User: The target is the SKP1 component POZ domain-containing protein from Marchantia polymorpha.

Target sequence: MDTEYTLKSGDGKMFEVGMEVVSHCQLLQFVIEDTCSSLIPTPMVNGETLRDFIKLAKAMDSHPEICKEYLLNVDLPILVQLIAAADYLICTKFLELAVKVANDRVSEESCLDMLNKHLSPSRSGHYANILVEMRSMKV

Starting antibody Fv, numbered sequentially along each chain: VH: QVQLQQSGPELVRPGASVKMSCKASGYTLTALDMHWVKQRPGQALEWIGMIDPYNGKATLNQKFRGKATLNVDKSSNTAYMQLSSLTSEDSAVYYCARDLIPIDYWGQGTTLTVSS VL: DIQMTQSPASLSASVGETVTITCRASENVDYYLTWYQQKQGKSPQLLVYNVKRLAEGVPSRFSGSGSGTQFSLKINSLQPEDFGGYFCQHDYYKGWTFGGGTKLEVK

In silico complex, binder last:
């Protein structure tokens, strides 16, 4: 039988997910392994961001182009919240796509401003380094 | 190009069942949830339910429990809806629609006429 | 369930006029509010999503606004192709609810 987990958002909303989402998120895997619980709190992610993240994560492996199209067209505040959620949940594949899209949509300075506003300094520095690598590959 | 091609019109008697199809092209069906929506002539859209085509798990509007059954066939990239115990109130156009936050593509609709 | 109350149900206007259609949610849906256009005899088409984001190919005379529970779709300088049905919809948390619709008719 398919194993299901319940994610609880920071504002208390409940979402049922399976391994198609959990497999992307190292934090979720660690919590499951450590607690053996089917209820996983995600206090740093609100309900609307978690809903969007779950839908995109389900499509990430088979259709990353759909995820990229959504991220290219969504309002910047929503994109930033998805980046922050992916960072919190340690979802490297999703995060790299979302940061790449942010870099494509906005100037380097604006992208760094978004990262600095919404991530810790150590996390912001990490993704700033990723952006520098991506830009050097463009040139 | 993404397309959702729905099966043709159906004329059926009361008490019968009907199964209609929604074939996806331009993307893999299992990537996105599929919704089904009812619209009676001159009336608003009514949500029937959705199916996660990856695992076949359906969520139905309570009004349609026991009326509608949702399925997918991964090999043909096709979603199906069966309506049972048909009455004249089931006469409507039925749409399938995919969901990439928001629902972004709709099928052309299948017209169902239930006639004594 | 979140109820979507759409008004007016019917609206008559002339080409070149500006019209506004409203949609009220029974509880906060944040920015998960979508507008569809449905021309007579056709399937719905995505028009506006995330309150104010125009779908691909939608002319700039359409604009969405609002937040939380109160939302509007504005159509500036109506064109003949704009007459038809309009529906709001939410998908925020639990459930998928459409507004009752607005029929925009030529005066």
């Amino acid at each position: 039988m398919d194993t299901e987990y319940t994610l609880k958002s920071g504002d208390g909303k409940m979402f049922e997910v399976g391994m198609e989402v959990v497999s992307h998120c190292q934090l979720l895997q660690f919590v499951i392994e450590d607690t053996c619980s089917s209820l996983i709190p995600t206090p740093m992610v609100n309900g609307e961001t978690l809903r969007d993240f779950i839908k995109l994560a389900k499509a990430m492996d088979s259709h990353p182009e759909i995820c990229k199209e959504y991220l290219l067209n969504v309002d910047l505040p929503i994109l930033v919240q998805l980046i922050a959620a992916a960072d919190y949940l340690i979802c490297t594949k999703f995060l790299e796509l979302a940061v790449k899209v942010a870099n494509d949509r906005v100037s380097e300075e604006s992208c760094l401003d978004m990262l600095n506003k919404h991530l810790s300094p150590s996390r912001s520095g990490h993704y700033a380094n990723i952006l520098v690598e991506m830009r050097s590959m463009k040139v | 190009q993404v397309q959702l091609q729905q099966s043709g019109p159906e004329l059926v008697r009361p008490g019968a069942s009907v199964k209609m199809s929604c074939k996806a092209s331009g993307y893999t069906l299992t990537a996105l949830d599929m919704h089904w929506v009812k619209q009676r002539p001159g009336q608003a859209l009514e949500w029937i339910g959705m199916i996660d085509p990856y695992n076949g798990k359906a969520t139905l509007n309570q009004k349609f429990r026991g009326k509608a059954t949702l399925n997918v066939d991964k090999s043909s990239n096709t979603a199906y809806m069966q309506l049972s115990s048909l009455t004249s109130e089931d006469s409507a156009v039925y749409y399938c629609a995919r969901d990439l936050i928001p629902i972004d593509y709709w099928g052309q609709g299948t017209t169902l006429t239930v006639s004594s | 369930d979140i109820q979507m109350t759409q008004s007016p149900a019917s609206l008559s206007a002339s080409v070149g006029e500006t019209v506004t259609i409203t949609c009220r949610a029974s509880e906060n849906v944040d920015y998960y509010l979508t507008w569809y256009q449905q021309k007579q005899g056709k399937s719905p088409q995505l028009l506006v999503y995330n309150v104010k984001r125009l779908a691909e190919g939608v002319p700039s005379r359409f604009s969405g606004s609002g937040s939380g529970t109160q939302f509007s779709l504005k159509i500036n300088s109506l064109q003949p192709e704009d007459f038809g049905g309009y529906f709001c919809q939410h998908d925020y948390y639990k459930g998928w609810t459409f507004g009752g619709g607005t029929k925009l008719e030529v005066k």

Expert: Every structure and outcome here is a computational prediction, with no laboratory measurement behind it.

User: What does heavy D99E/L100F do in CDR-H3?

Expert: It is predicted to stabilize the complex greatly and becomes the baseline. Heavy Glu99 keeps the salt bridge to target Lys55. Where heavy Leu100 rests against target Ile66 alone, Phe100 also reaches Leu56, Cys67 and Tyr70. The ring probably fills this largely hydrophobic helical patch better, though either substitution could contribute.

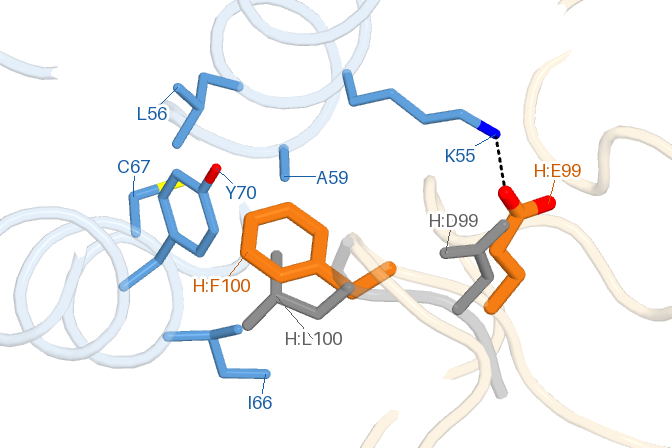
Heavy D99E/L100F near target Lys55, Leu56, Ile66 and Tyr70, with old side chains gray, new ones orange and target residues blue. Each close-up shows one of several predicted models, with close polar atoms joined by dashes; only those that persist from model to model count as bonds in the text.

User: How about heavy L32V with light D30E?

Expert: This is expected to be a much weaker binder, so the baseline stays. In CDR-H1, the shorter Val32 loses target His63, and heavy Thr30 loses its hydrogen bonds to target Ser62 and His63. Light Glu30 gains a salt bridge to target Lys13 but sits near target Asp11, where repulsion may offset it.

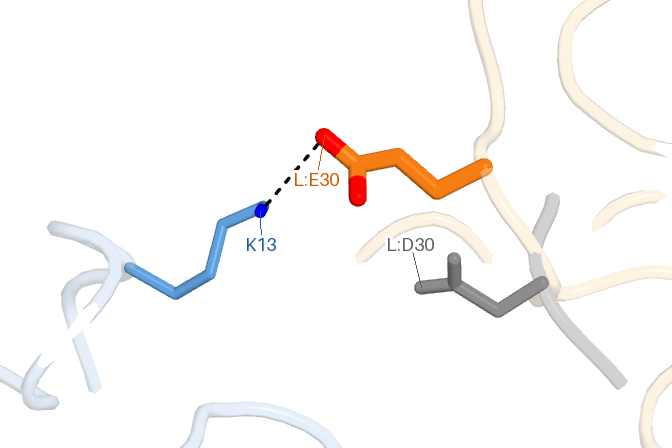
Light D30E beside target Lys13.

User: And heavy L32Y with light Y92W?

Expert: The pair is predicted to be strongly deleterious. Heavy Tyr32 retains target His63 and adds Ile66, but the heavy Thr30 hydrogen bonds disappear. In CDR-L3, Trp92 lies against target Lys13 and Glu48 without tyrosine's hydrogen bond to Lys13. The added bulk may be a poor trade for polar contacts.

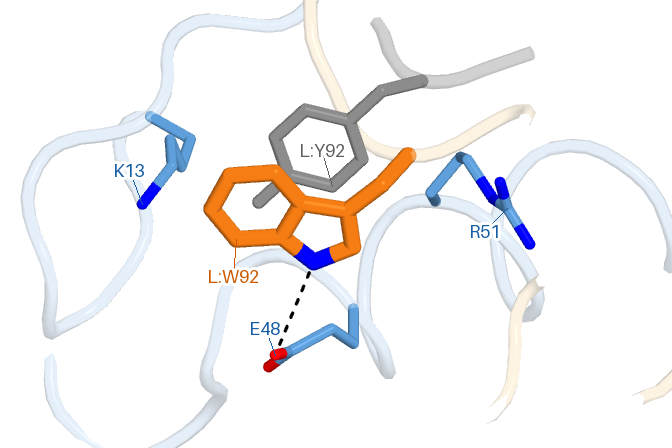
Light Y92W with target Lys13, Glu48 and Arg51.

User: What follows from heavy T30S/E99N?

Expert: This step is predicted to destabilize the complex. Heavy Ser30 preserves threonine's hydrogen bonds to target Ser62 and His63, whereas neutral Asn99 only grazes target Lys55. The lost salt bridge is the likelier cause.

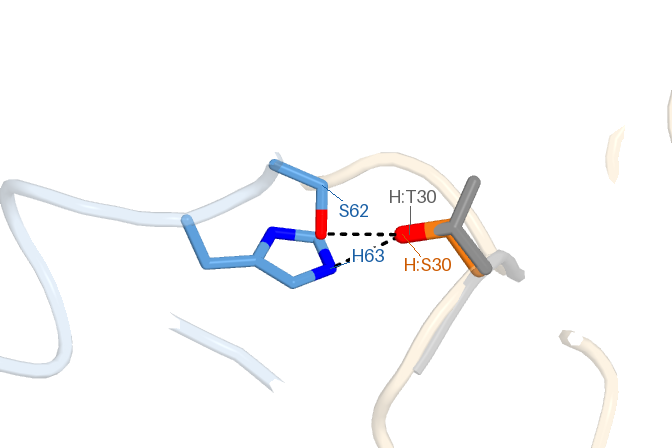
Heavy T30S next to target Ser62 and His63.

User: What about heavy K57H/F100L?

Expert: A much weaker binder is expected. In CDR-H2, His57 gives up lysine's salt bridge to target Glu4. Heavy Leu100 still meets target Leu56, Ile66 and Tyr70 but misses Cys67. Both the lost charge pair and the smaller side chain may matter.

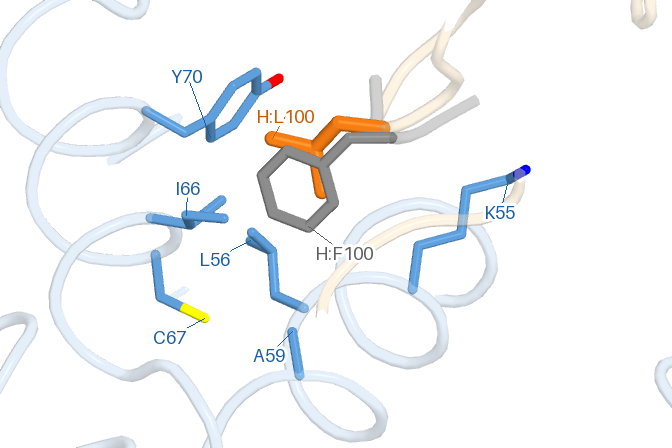
Heavy F100L among target Leu56, Ile66, Cys67 and Tyr70.

User: How does heavy F100N with light Y93I fare?

Expert: It is predicted to be highly deleterious. In the baseline, heavy Phe100 covers the hydrophobic patch and light Tyr93 leans on target Lys13 and Phe15. The variant cannot be placed reliably on the target, so its contacts are unknown, although a small polar asparagine seems ill suited to that patch.

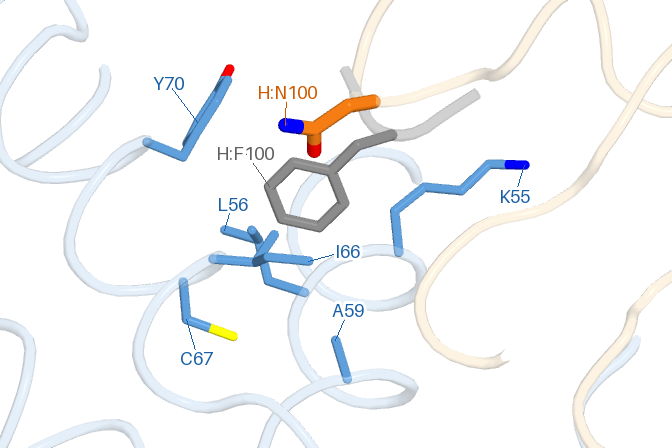
Heavy F100N with target Leu56, Ile66, Cys67 and Tyr70.

User: What happens with heavy L32F and light Y31R?

Expert: The design is expected to be a stronger binder, and both substitutions enter the baseline. Heavy Phe32 contacts target Ala59 as well as His63. In CDR-L1, Tyr31 only brushes target Glu48, while Arg31 forms a salt bridge with Asp52 and rests on Ile78. Light Asn50 gains a hydrogen bond to target Tyr70, and light Lys52 a salt bridge to target Asp75.

Positive charge plausibly suits this acidic surface. The heavy Thr30 hydrogen bonds vanish here too, so they appear dispensable.

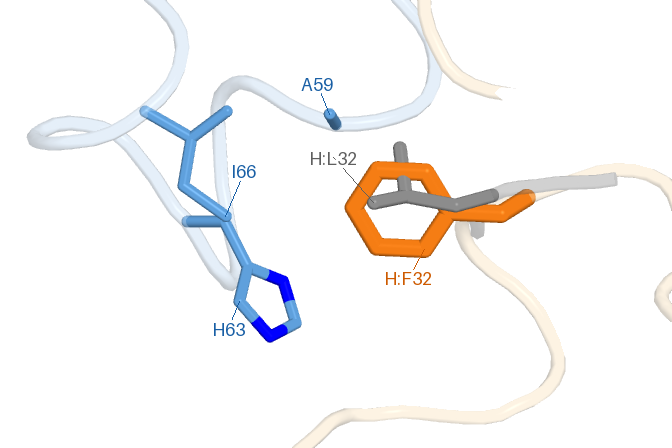
Heavy L32F beside target Ala59, His63 and Ile66.

User: What does heavy E99D/F100L do on this baseline?

Expert: Restoring these starting residues is predicted to destabilize the complex sharply. Heavy Glu99 now bridges target Arg51 and Lys55, but the shorter Asp99 reaches only Lys55. Heavy Phe100 spans target Leu56, Ala59, Ile66, Cys67 and Tyr70, while Leu100 keeps just Ile66. This supports the pair's value without separating its members.

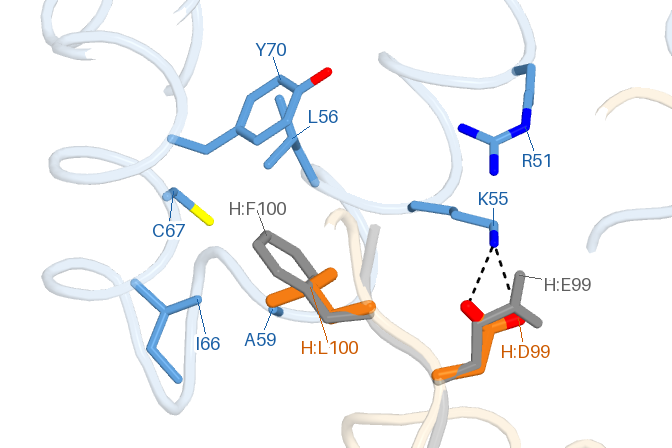
Heavy E99D/F100L near target Arg51, Lys55, Ile66 and Tyr70.

User: And light R31N/Y92W/Y93L/K94V?

Expert: Together they are predicted to be deleterious. Light Asn31 trades the salt bridge to target Asp52 and contact with Ile78 for a hydrogen bond to Glu48. In CDR-L3, Trp92 touches more surface but loses hydrogen bonds to target Lys13 and Glu48. Light Leu93 keeps target Phe15 while releasing Lys13 and the Met14 backbone, and light Val94 makes no lasting contact. The cost may be spread across these polar losses.

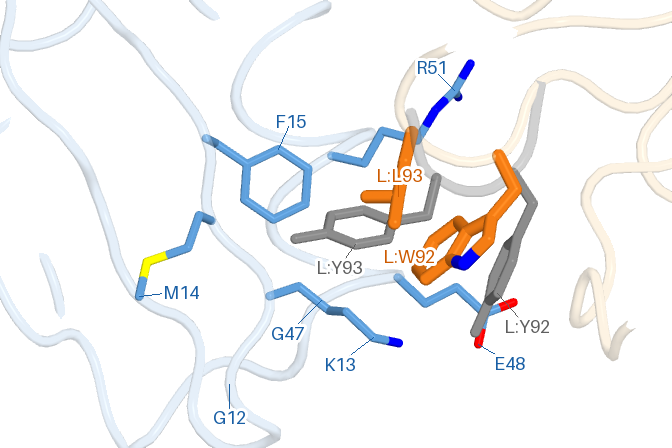
Light Y92W/Y93L with target Lys13, Met14, Phe15 and Glu48.

User: What is the effect of heavy Y54R with light Y32H?

Expert: The result is expected to be a weaker binder. Heavy Arg54 lies against target Glu20 as tyrosine does, gaining no salt bridge. Light His32 keeps target Glu48 and Arg51 but loses tyrosine's packing and hydrogen bond with Asp52, perhaps because it is shorter. Light Tyr92 also loses its hydrogen bonds.

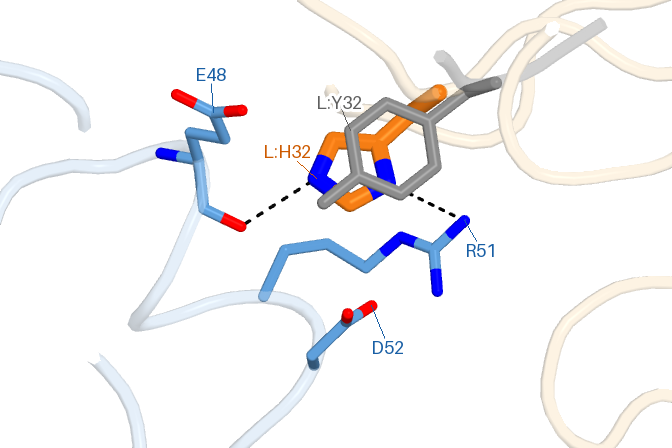
Light Y32H facing target Glu48, Arg51 and Asp52.

User: How about light D30S/D91E?

Expert: This step is predicted to be neutral and is not carried forward. Light Ser30 replaces an unfavorable charge pairing with a hydrogen bond to target Glu48. Light Glu91 keeps the backbone hydrogen bond to target Arg51 but loses the salt bridge. Gains and losses may simply cancel.

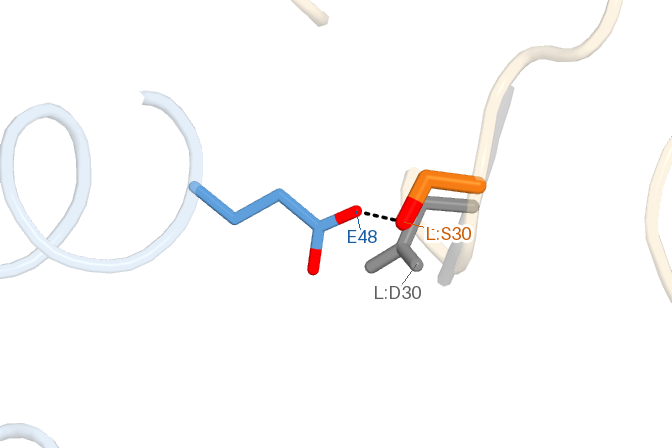
Light D30S beside target Glu48.

User: What comes of heavy R98I with light R53S?

Expert: It is predicted to destabilize the complex severely. In CDR-L2, Ser53 loses arginine's salt bridge to target Asp75 and hydrogen bond to the Asn73 backbone. Heavy Arg98 only skims target Ile66, and Ile98 has no stable contact. Yet neighboring heavy Glu99 loses its bridge to target Lys55, so Arg98 might help shape CDR-H3.

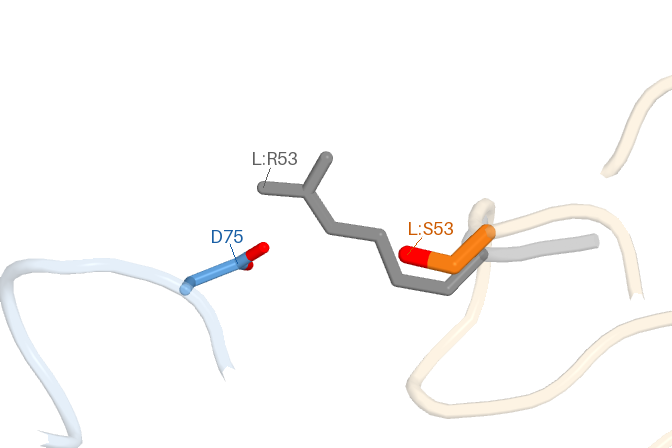
Light R53S near target Asp75, with the old binder overlaid on the new pose.

User: And heavy T28I with light Y93E?

Expert: A weaker binder is expected. Heavy Ile28 retains the backbone hydrogen bond to target His63 and shifts its packing from Ser62 to His63. Light Glu93 gains a salt bridge to target Lys13 but loses Phe15 and the Met14 backbone, suggesting that tyrosine fits this strand better than charge alone does.

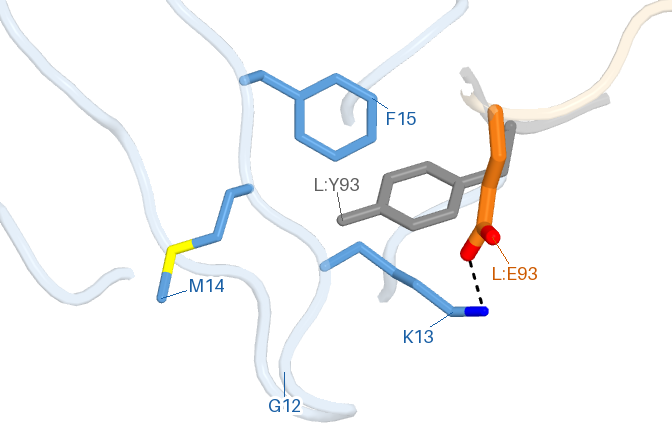
Light Y93E along target Lys13, Met14 and Phe15.

User: What does heavy Y27R with light Y32W do?

Expert: The combination is predicted to be strongly deleterious. Heavy Arg27 stays against target His63 and adds a hydrogen bond to the Ser62 backbone. Light Trp32 still touches target Glu48 and Arg51, but loses Asp52 and the hydrogen bond to the Glu48 backbone. As with histidine here, losing target Asp52 may be costly.

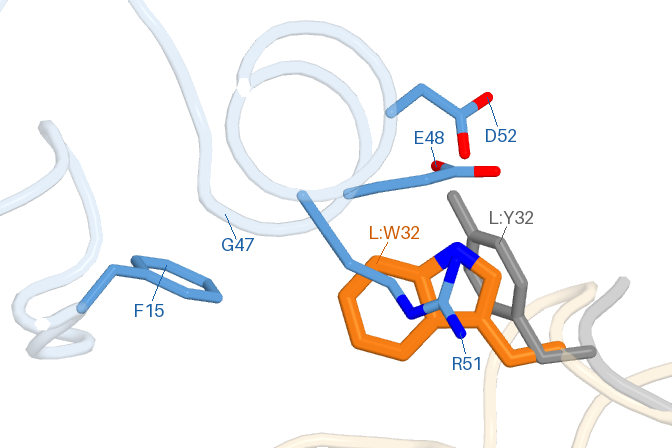
Light Y32W with target Glu48, Arg51 and Asp52.

User: What about heavy F32L/E99D/F100L with light K52Y?

Expert: This is expected to be a far weaker binder. Heavy Leu32 scarcely reaches the target, heavy Asp99 loses target Arg51, and heavy Leu100 retains only target Ile66. Light Tyr52 replaces the salt bridge to target Asp75 with a hydrogen bond and packing. The CDR-H3 reversions are already very unfavorable without the others and probably explain much of this.

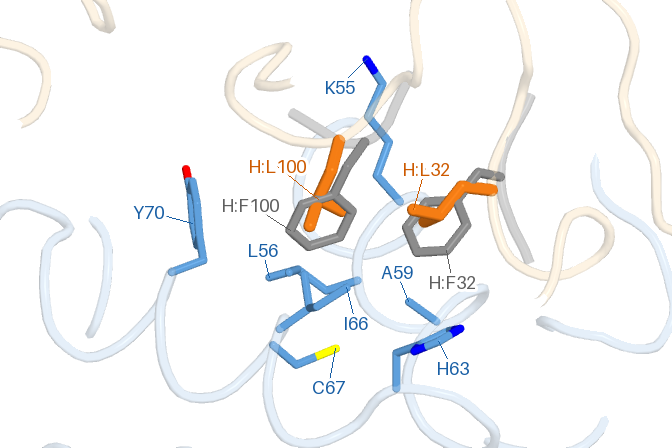
Heavy F32L/F100L among target Ala59, His63, Ile66 and Tyr70.

User: How does heavy D33H with light Y32R/R53I/D91S fare?

Expert: It is predicted to be beneficial and becomes the baseline. Heavy His33 exchanges a salt bridge to target Lys58 for a hydrogen bond to Lys55. Light Arg32 keeps the hydrogen bond to the target Glu48 backbone and forms salt bridges with Glu48 and Asp52, despite nearby target Arg51.

Light Ile53 gives up arginine's polar contacts to rest on target Asn73 and Val74, while light Ser91 holds target Arg51 by hydrogen bonding without the salt bridge. Light Arg32's fit to the acidic pair is a plausible explanation, but no substitution is isolated.

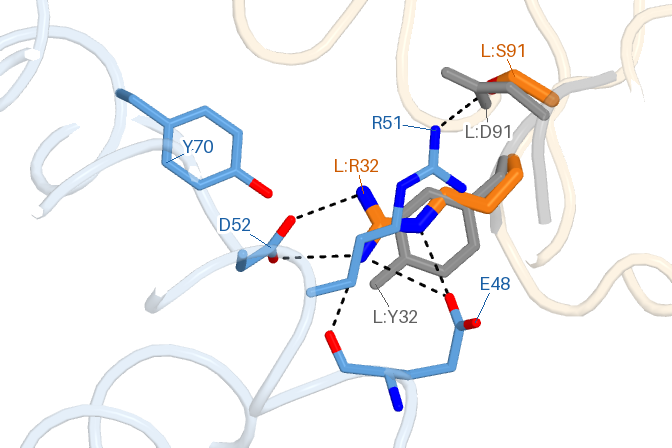
Light Y32R/D91S near target Glu48, Arg51, Asp52 and Tyr70.

User: Which design is best overall?

Expert: This baseline, which is expected to be a much stronger binder than the start. It carries heavy L32F/D33H/D99E/L100F and light Y31R/Y32R/R53I/D91S.

Its sequence: VH: QVQLQQSGPELVRPGASVKMSCKASGYTLTAFHMHWVKQRPGQALEWIGMIDPYNGKATLNQKFRGKATLNVDKSSNTAYMQLSSLTSEDSAVYYCAREFIPIDYWGQGTTLTVSS VL: DIQMTQSPASLSASVGETVTITCRASENVDRRLTWYQQKQGKSPQLLVYNVKILAEGVPSRFSGSGSGTQFSLKINSLQPEDFGGYFCQHSYYKGWTFGGGTKLEVK

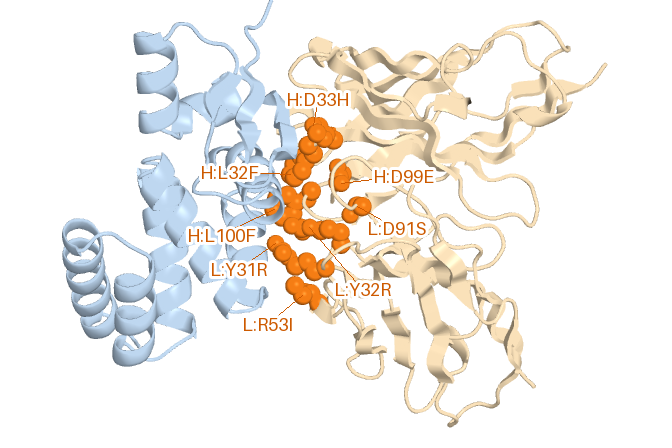
The whole final complex, with the target pale blue, the binder pale orange and side chains that differ from the start as orange spheres.

User: What does this target want from a binder?

Expert: The predictions most consistently favor heavy Glu99 with Phe100: an acid long enough to reach target Arg51 and Lys55, beside an aromatic ring covering the patch around target Leu56, Ile66 and Tyr70.

With less certainty about individual contributions, they favor heavy Phe32 against target Ala59 and His63, and arginines at light 31 and 32 facing the acidic surface of target Glu48 and Asp52. Tyrosines at light 92 and 93 combine packing with hydrogen bonds along target Lys13 to Phe15.

They disfavor shrinking heavy 99 and 100, putting residues that miss target Asp52 at light 32, and replacing the CDR-L3 tyrosines. An extra salt bridge or a larger ring does not ensure better predicted binding when existing contacts are lost along the way.